Biochemist: Which surface of the target, a GCN5-related N-acetyltransferase from Ferrimonas balearica, does this 76-residue minibinder cover?

Target: MFPHFDTQRLSARPITLQSDSVDTLAQDTLALLTPAVQDTLPGHWPAVTNVSEAQSWLQARTEESMLLAVRRLSDGQLVGFLILSPTVLVQVGTSWHLGYLLGEAHWRQGLASELVQGLMAWCQQHQQVACLRAGVSKDHPSSARVLQKCGFSEIALPEGPEGVQFYEYHFHTPAGAN

Starting binder: PPEEFSPEEIAEMRRMLEEAKRKFPGLHDPEELLDALERFTPEQRARVREAYRDVRDEGMNPLALYYALREAIREQ

Predicted structure:
Amino acid sequence: MFPHFDTQRLSARPITLQSDSVDTLAQDTLALLTPAVQDTLPGHWPAVTNVSEAQSWLQARTEESMLLAVRRLSDGQLVGFLILSPTVLVQVGTSWHLGYLLGEAHWRQGLASELVQGLMAWCQQHQQVACLRAGVSKDHPSSARVLQKCGFSEIALPEGPEGVQFYEYHFHTPAGAN
Amino acid sequence: PPEEFSPEEIAEMRRMLEEAKRKFPGLHDPEELLDALERFTPEQRARVREAYRDVRDEGMNPLALYYALREAIREQ
């Protein structure tokens, strides 16, 4: 089952693209993806400048990953996304690559740490993954600070993309679990 | 309520799991996951069926079915 959880201020829920609200989601996504937000995303992702491109962005993310909408609990406003996918790890149980983004208006309020901690609590409870891995552009180090604060450790990936620093968090597996 | 999956449903689930494994080769083989279906409780089958319908009817990523099966297997 995909992650689904609440934190103090946020909900994270899987999205689907077959619902009657897809056009509303695309409009909200376009508003979220300001130039400042897009500058923090992988450089090979196409720019999003209109609703049609926001729909394509949602389609691509849903096809390649477990895409979760992050909403503020107080009013249901879309504030970001969690983007999760299996990673190929040699001889380490199930692992997920963790990506996330928050809209520009939601930065510097502790929401990124809160979101990542909520995911970690869900993963620890459900035991679906042994490890979370995240890549952070060296040009945008604020995400590194969030991951370190949440207890992730820096790792070396010799085969990884240039200019990206990787971080991992390994969950405690209770004795006799597996 | 269907207690068991039909042969057609199993074939669709296999294709979904094959697509997931094609994108993520480190995933468990589809047959390993599907062989466990007969040992699931009614509650476990219901969660798997919900995930299958989410993929089939709602366009959710096939990983939803994959992790529903993995969760049910771990509960055994």

Structural biologist: It covers a largely hydrophobic patch formed by target M1, F2, M66, P86 and W96. Binder helix 4 lies across it, while two binder loops reach its edges. Every structure and effect on binding here is a computed estimate, not a measurement.

Biochemist: With the starting binder as the baseline, is binding lost with G26->L/E58->N/L69->F?

Structural biologist: No, it's predicted to be preserved. In the loops, L26 gains contact with target V88, while N58 keeps the glutamate's contact with target T16 and adds hydrogen bonds to L17 and Q18. Position 69 in helix 4 stays unengaged, and binder Y67 leaves target P86. The baseline stands.

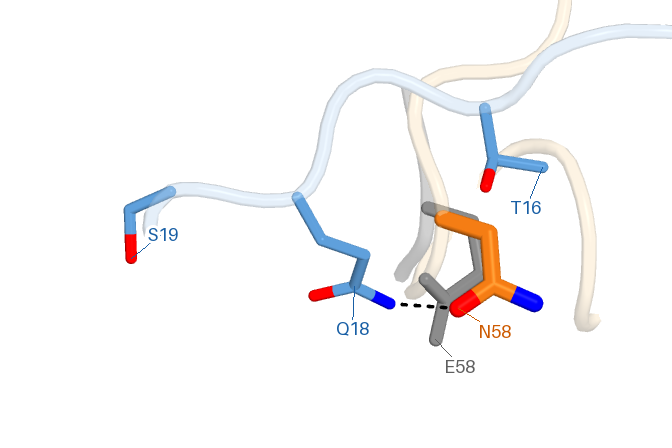
E58->N near target T16, Q18 and S19, with the old side chain gray, the new one orange and target residues blue. Dashes in these pictures mark polar contacts in a single prediction; only those that persist from model to model count as bonds in the text.

Biochemist: Does L27->P/E58->N/M60->Q bring about stronger binding than the baseline's?

Structural biologist: Yes, stronger binding is predicted, making this the new baseline. P27 gives up leucine's contact with target P86, and binder P25 settles there instead. N58 pairs backbones with target L17. Q60 loses target P14 but keeps F2 and hydrogen-bonds to the I15 backbone. An amide may suit this edge, though no mutation is isolated.

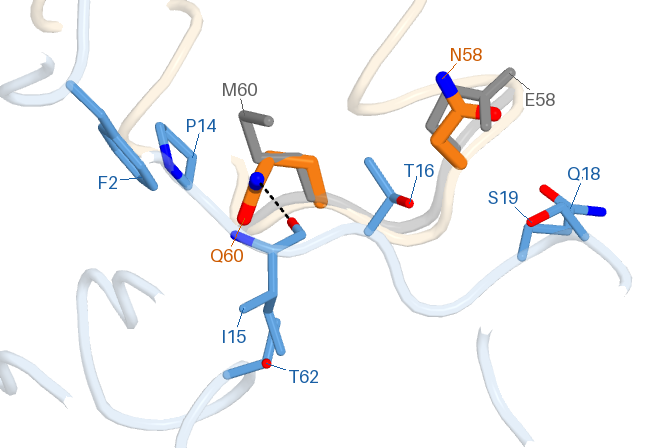
M60->Q/E58->N near target F2, P14, I15 and T16.

Biochemist: Can you tell me whether P27->L/R53->E/A64->E damages the interface?

Structural biologist: Yes, predicted binding suffers badly. L27 regains target P86 at binder P25's expense, and position 53 in helix 3 has no steady contact either way. E64 in helix 4 meets target F2 as alanine does, and a charge against that ring is plausibly costly.

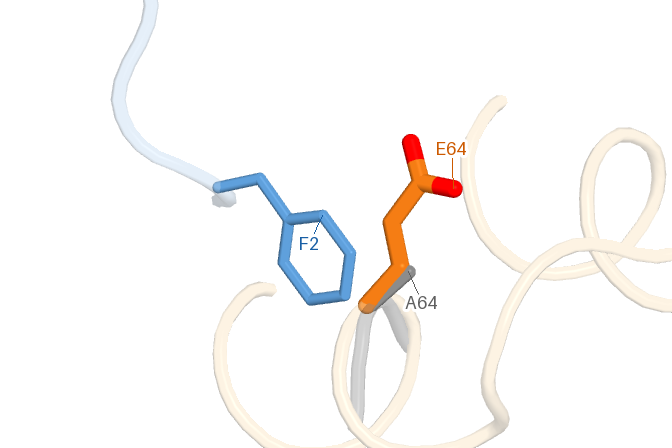
A64->E beside target F2.

Biochemist: Should I expect N58->H/Q60->L/R74->T to leave binding intact, or change it?

Structural biologist: Expect a change for the worse. H58 keeps the backbone pairing, and both it and L60 pick up target T16. But leucine cannot hydrogen-bond to target I15, and T74 in helix 4 loses arginine's reach to target H126 and Q127. The added packing apparently fails to compensate.

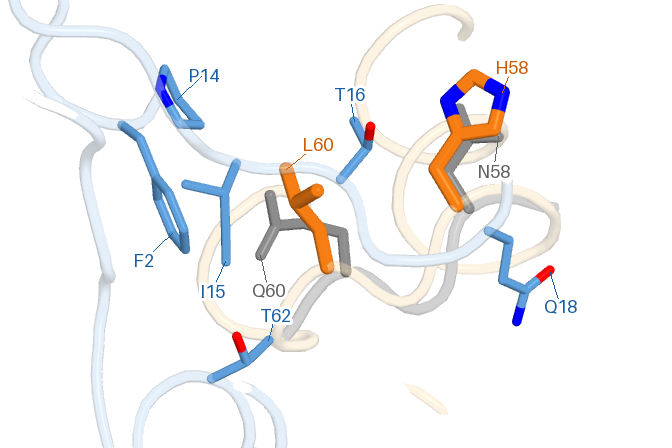
Q60->L/N58->H near target F2, I15 and T16.

Biochemist: For N58->E/R70->P, which way does binding move, if at all?

Structural biologist: Sharply downward in the prediction, with no reliable placement of the binder. In the baseline, N58 bonds to target L17 and R70 to the backbone of target Q128. Proline cannot supply arginine's bond and probably distorts helix 4.

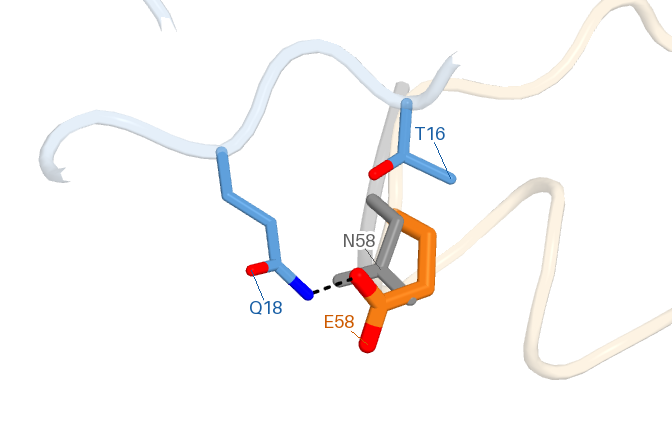
N58->E near target T16 and Q18.

Biochemist: Is binding lost with D57->L/A64->L/R70->H?

Structural biologist: Yes, predicted binding declines steeply, and the new contacts are uncertain. D57 in helix 3 has no steady partner to lose. Leucine may fit poorly where A64 meets target F2, and histidine may fall short of target Q128.

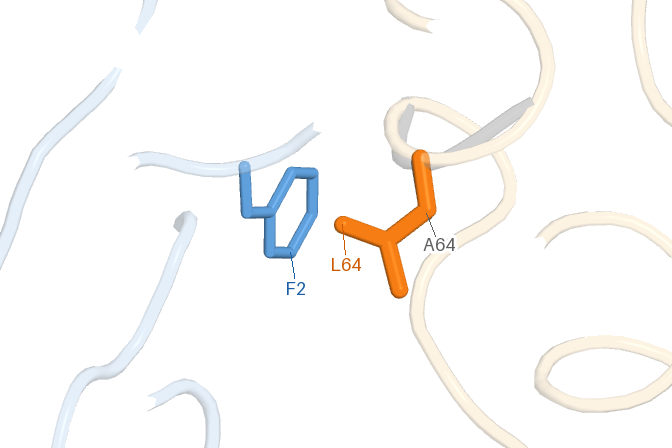
A64->L beside target F2, with the variant laid onto the baseline pose.

Biochemist: Does F24->H/A64->L/R74->Q strengthen binding?

Structural biologist: No, modelled binding weakens greatly, leaving no trustworthy pose. Separate footholds change together: loop residue F24 on target E64 and P86, A64 on target F2, and R74 on target H126 and Q127. Any could be responsible.

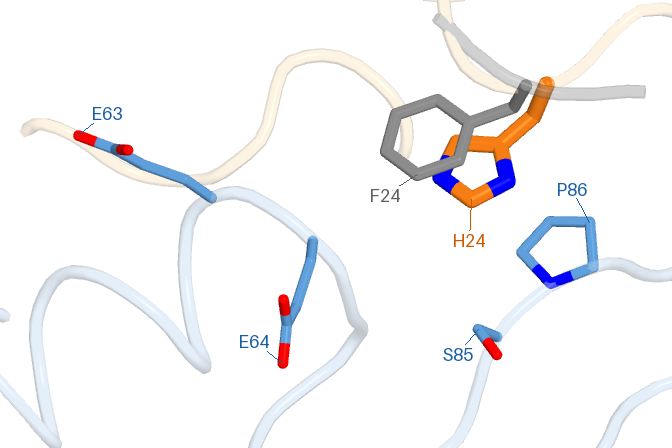
F24->H near target E63, E64, S85 and P86, superimposed on the baseline pose.

Biochemist: Would you say R47->Y/A64->L damages the interface?

Structural biologist: Yes, binding is expected to suffer heavily, and the binder's position is unresolved. R47 in helix 3 only grazes target M1, so suspicion falls on the recurring leucine, which may crowd target F2.

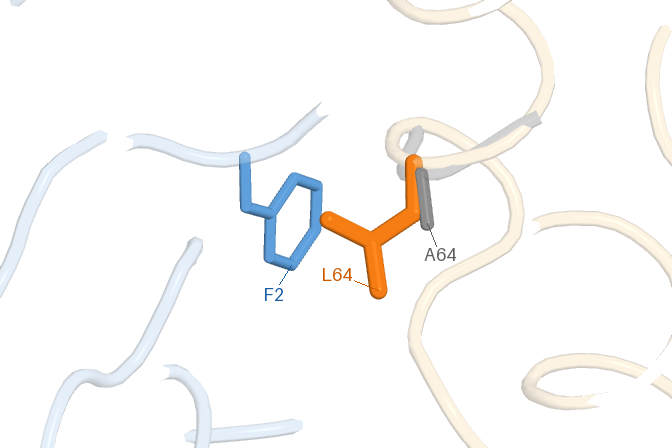
A64->L against target F2, overlaid on the baseline pose.

Biochemist: Should I expect P25->G/D57->E/Q60->M to change binding?

Structural biologist: Expect it to be much worse, with no dependable pose. Glycine removes the ring resting on target P86, T87 and V88 and may loosen the loop. Methionine lacks the amide that bonds to target I15. D57->E conserves the charge at a noncontacting position, so seems less suspect.

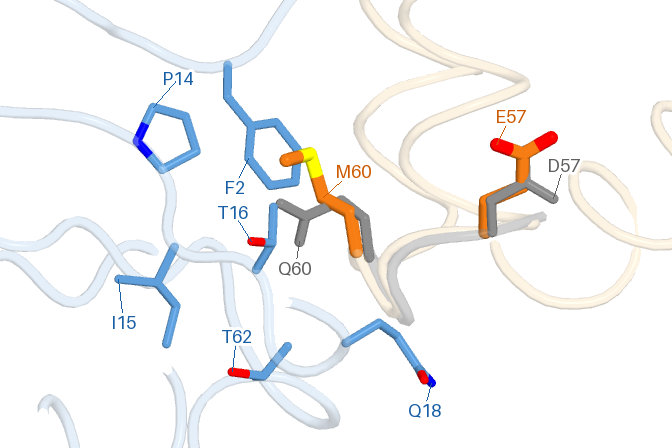
Q60->M/D57->E with target F2, P14, I15 and T16.

Biochemist: For G26->L/A68->M, what is the direction of any change?

Structural biologist: Upward: predicted binding improves, and this becomes the baseline. L26 lies against target P86, where glycine offers nothing, and binder Y67 regains that proline too. In helix 4, M68 nestles against target M1, which alanine only brushes, although binder E71 loses a bond there. Fuller hydrophobic coverage is a plausible reason.

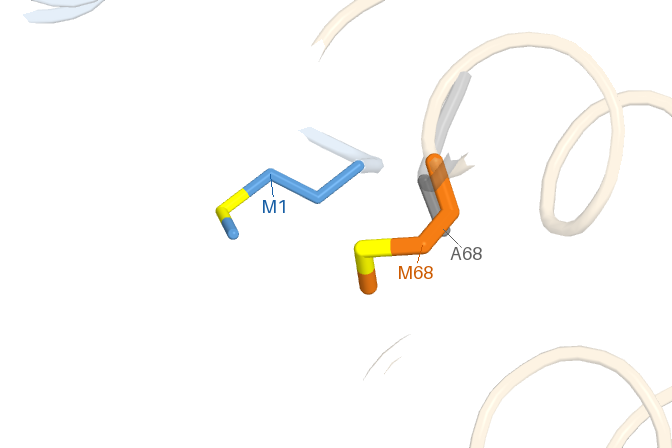
A68->M beside target M1.

Biochemist: Is binding lost with G59->N/L63->I/R74->K?

Structural biologist: Yes, computed binding declines sharply. Loop residue N59 skims only target T62, whereas glycine also skims L17 and Q18. I63 in helix 4 keeps leucine's partners, target F2, M66 and P86. K74 still bonds to target Q127 but loses H126, and binder N61 loses its bond to target S65. Replacing glycine or adding beta branching may strain the backbone around N61.

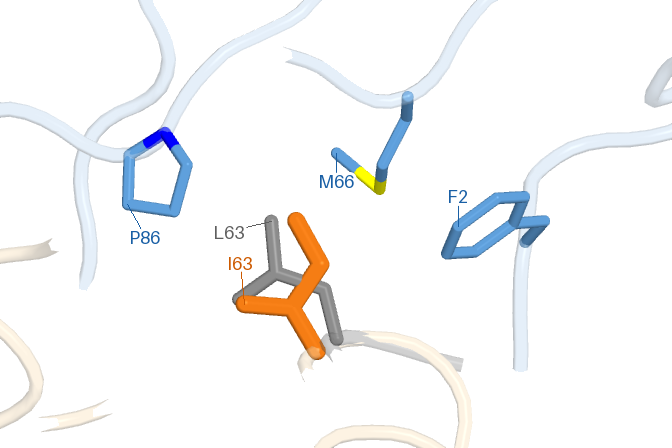
L63->I among target F2, M66 and P86.

Biochemist: Does K23->L/Y67->S/M68->R give stronger binding than the baseline?

Structural biologist: No, predicted binding is far weaker, with no credible placement. K23 in helix 1 hardly reaches target E63, but Y67 is central, contacting target M1, M66, P86, W96 and Q128 and hydrogen-bonding to W96. Serine presumably leaves a cavity, while R68 puts charge where methionine meets target M1.

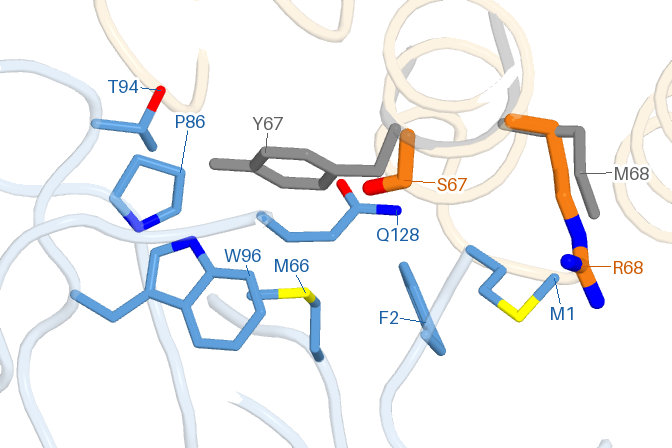
Y67->S/M68->R near target M1, M66, P86 and W96, laid onto the baseline pose.

Biochemist: Can you tell me whether P27->E damages the interface?

Structural biologist: No, it's predicted to benefit binding, and joins the baseline. Proline has no steady contact here, and glutamate only brushes target G93 and T94. The gain belongs to this mutation, but the contacts don't explain it.

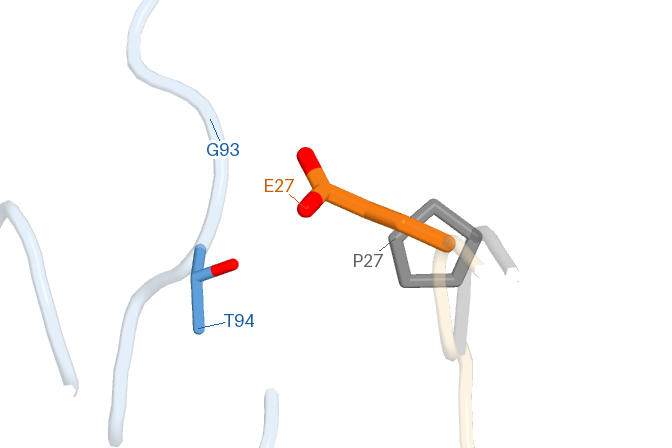
P27->E near target G93 and T94.

Biochemist: Should I expect E71->D to leave binding intact?

Structural biologist: Expect it intact. This helix 4 acid bonds to target Q128 and the M1 backbone at either length. Aspartate loses packing against M1, while binder R70 gains bonds to target Q128 and binder Y67 loses one. The carboxylate seems sufficient, but the baseline keeps E71.

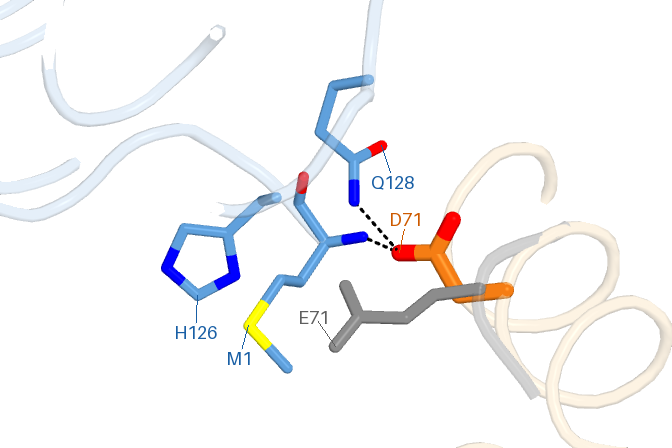
E71->D near target M1, H126 and Q128.

Biochemist: For A11->E/D57->E/A64->Y, which way does binding go, if either?

Structural biologist: Downward: modelled binding deteriorates. Positions 11 and 57, in helices 1 and 3, remain unengaged. Y64 keeps target F2 and adds P14, but binder Y67 loses packing on target M1 and a bond to Q128. The ring seems to fit at its neighbor's expense, despite new bonds from binder E27 and R70 to target T94.

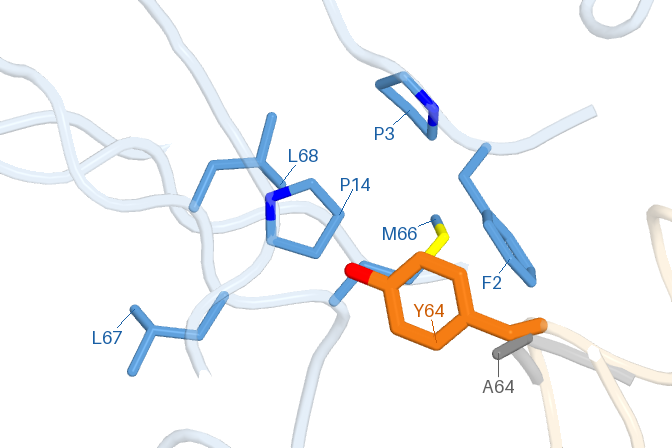
A64->Y near target F2, P14 and M66.

Biochemist: Is binding lost with Q60->K/R70->V?

Structural biologist: Yes, predicted binding drops steeply. K60 stays on target F2 but loses the I15 bond, and V70 abandons light contacts with target T94 and Q128. Binder Y67 also loses its bond to target Q128. These polar links may matter collectively.

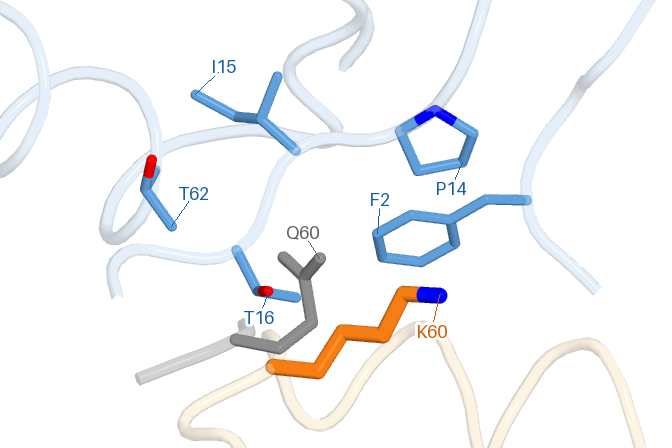
Q60->K near target F2, P14 and I15.

Biochemist: Does F24->I/R70->K bring about stronger binding?

Structural biologist: No, computed binding weakens severely, and no reliable pose emerges. Isoleucine may not replace the flat ring against target E64 and P86. Lysine keeps the charge, but may not mimic arginine near target T94 and Q128.

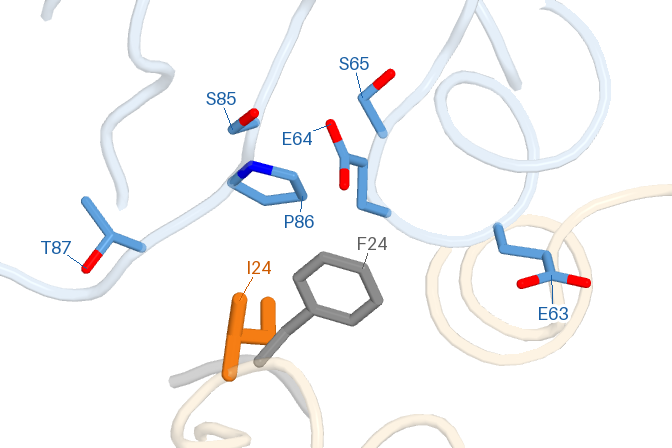
F24->I near target E64, S85 and P86.

Biochemist: Which design comes out best?

Structural biologist: The one carrying G26->L/L27->E/E58->N/M60->Q/A68->M. It is predicted to bind far better than the start, with a confidently modelled interface.

Final binder: PPEEFSPEEIAEMRRMLEEAKRKFPLEHDPEELLDALERFTPEQRARVREAYRDVRDNGQNPLALYYMLREAIREQ

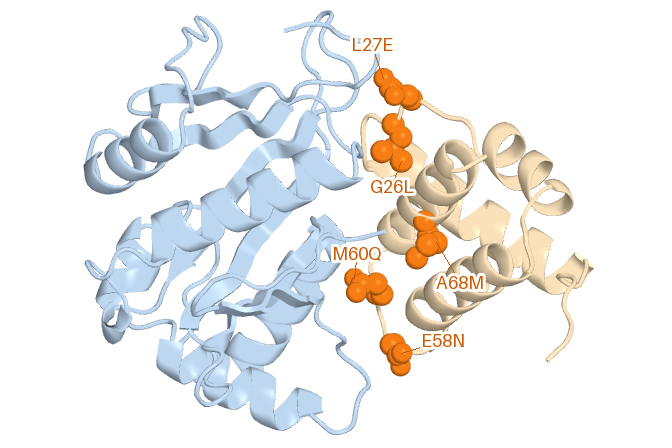
The final complex, with the target pale blue, the binder pale orange and side chains that differ from the start as orange spheres.

Biochemist: So what does this target want from a binder?

Structural biologist: The predictions favor a hydrophobic helix face of L63, small A64, aromatic Y67 and M68 over the patch around target M1 and F2, with binder F24, P25 and L26 gathered around target P86. At the rim, they favor polar side chains that bond to target backbone: amides at binder 60 and 61, either acid at 71 and arginine at 74. Glutamate is preferred to proline at binder 27.

They disfavor bulk or charge at binder 64, and replacing F24, P25, Q60, Y67, R70 or R74. Even the conservative-looking L63->I deserves caution. Those warnings all come from combined mutations, so each position's share remains an inference.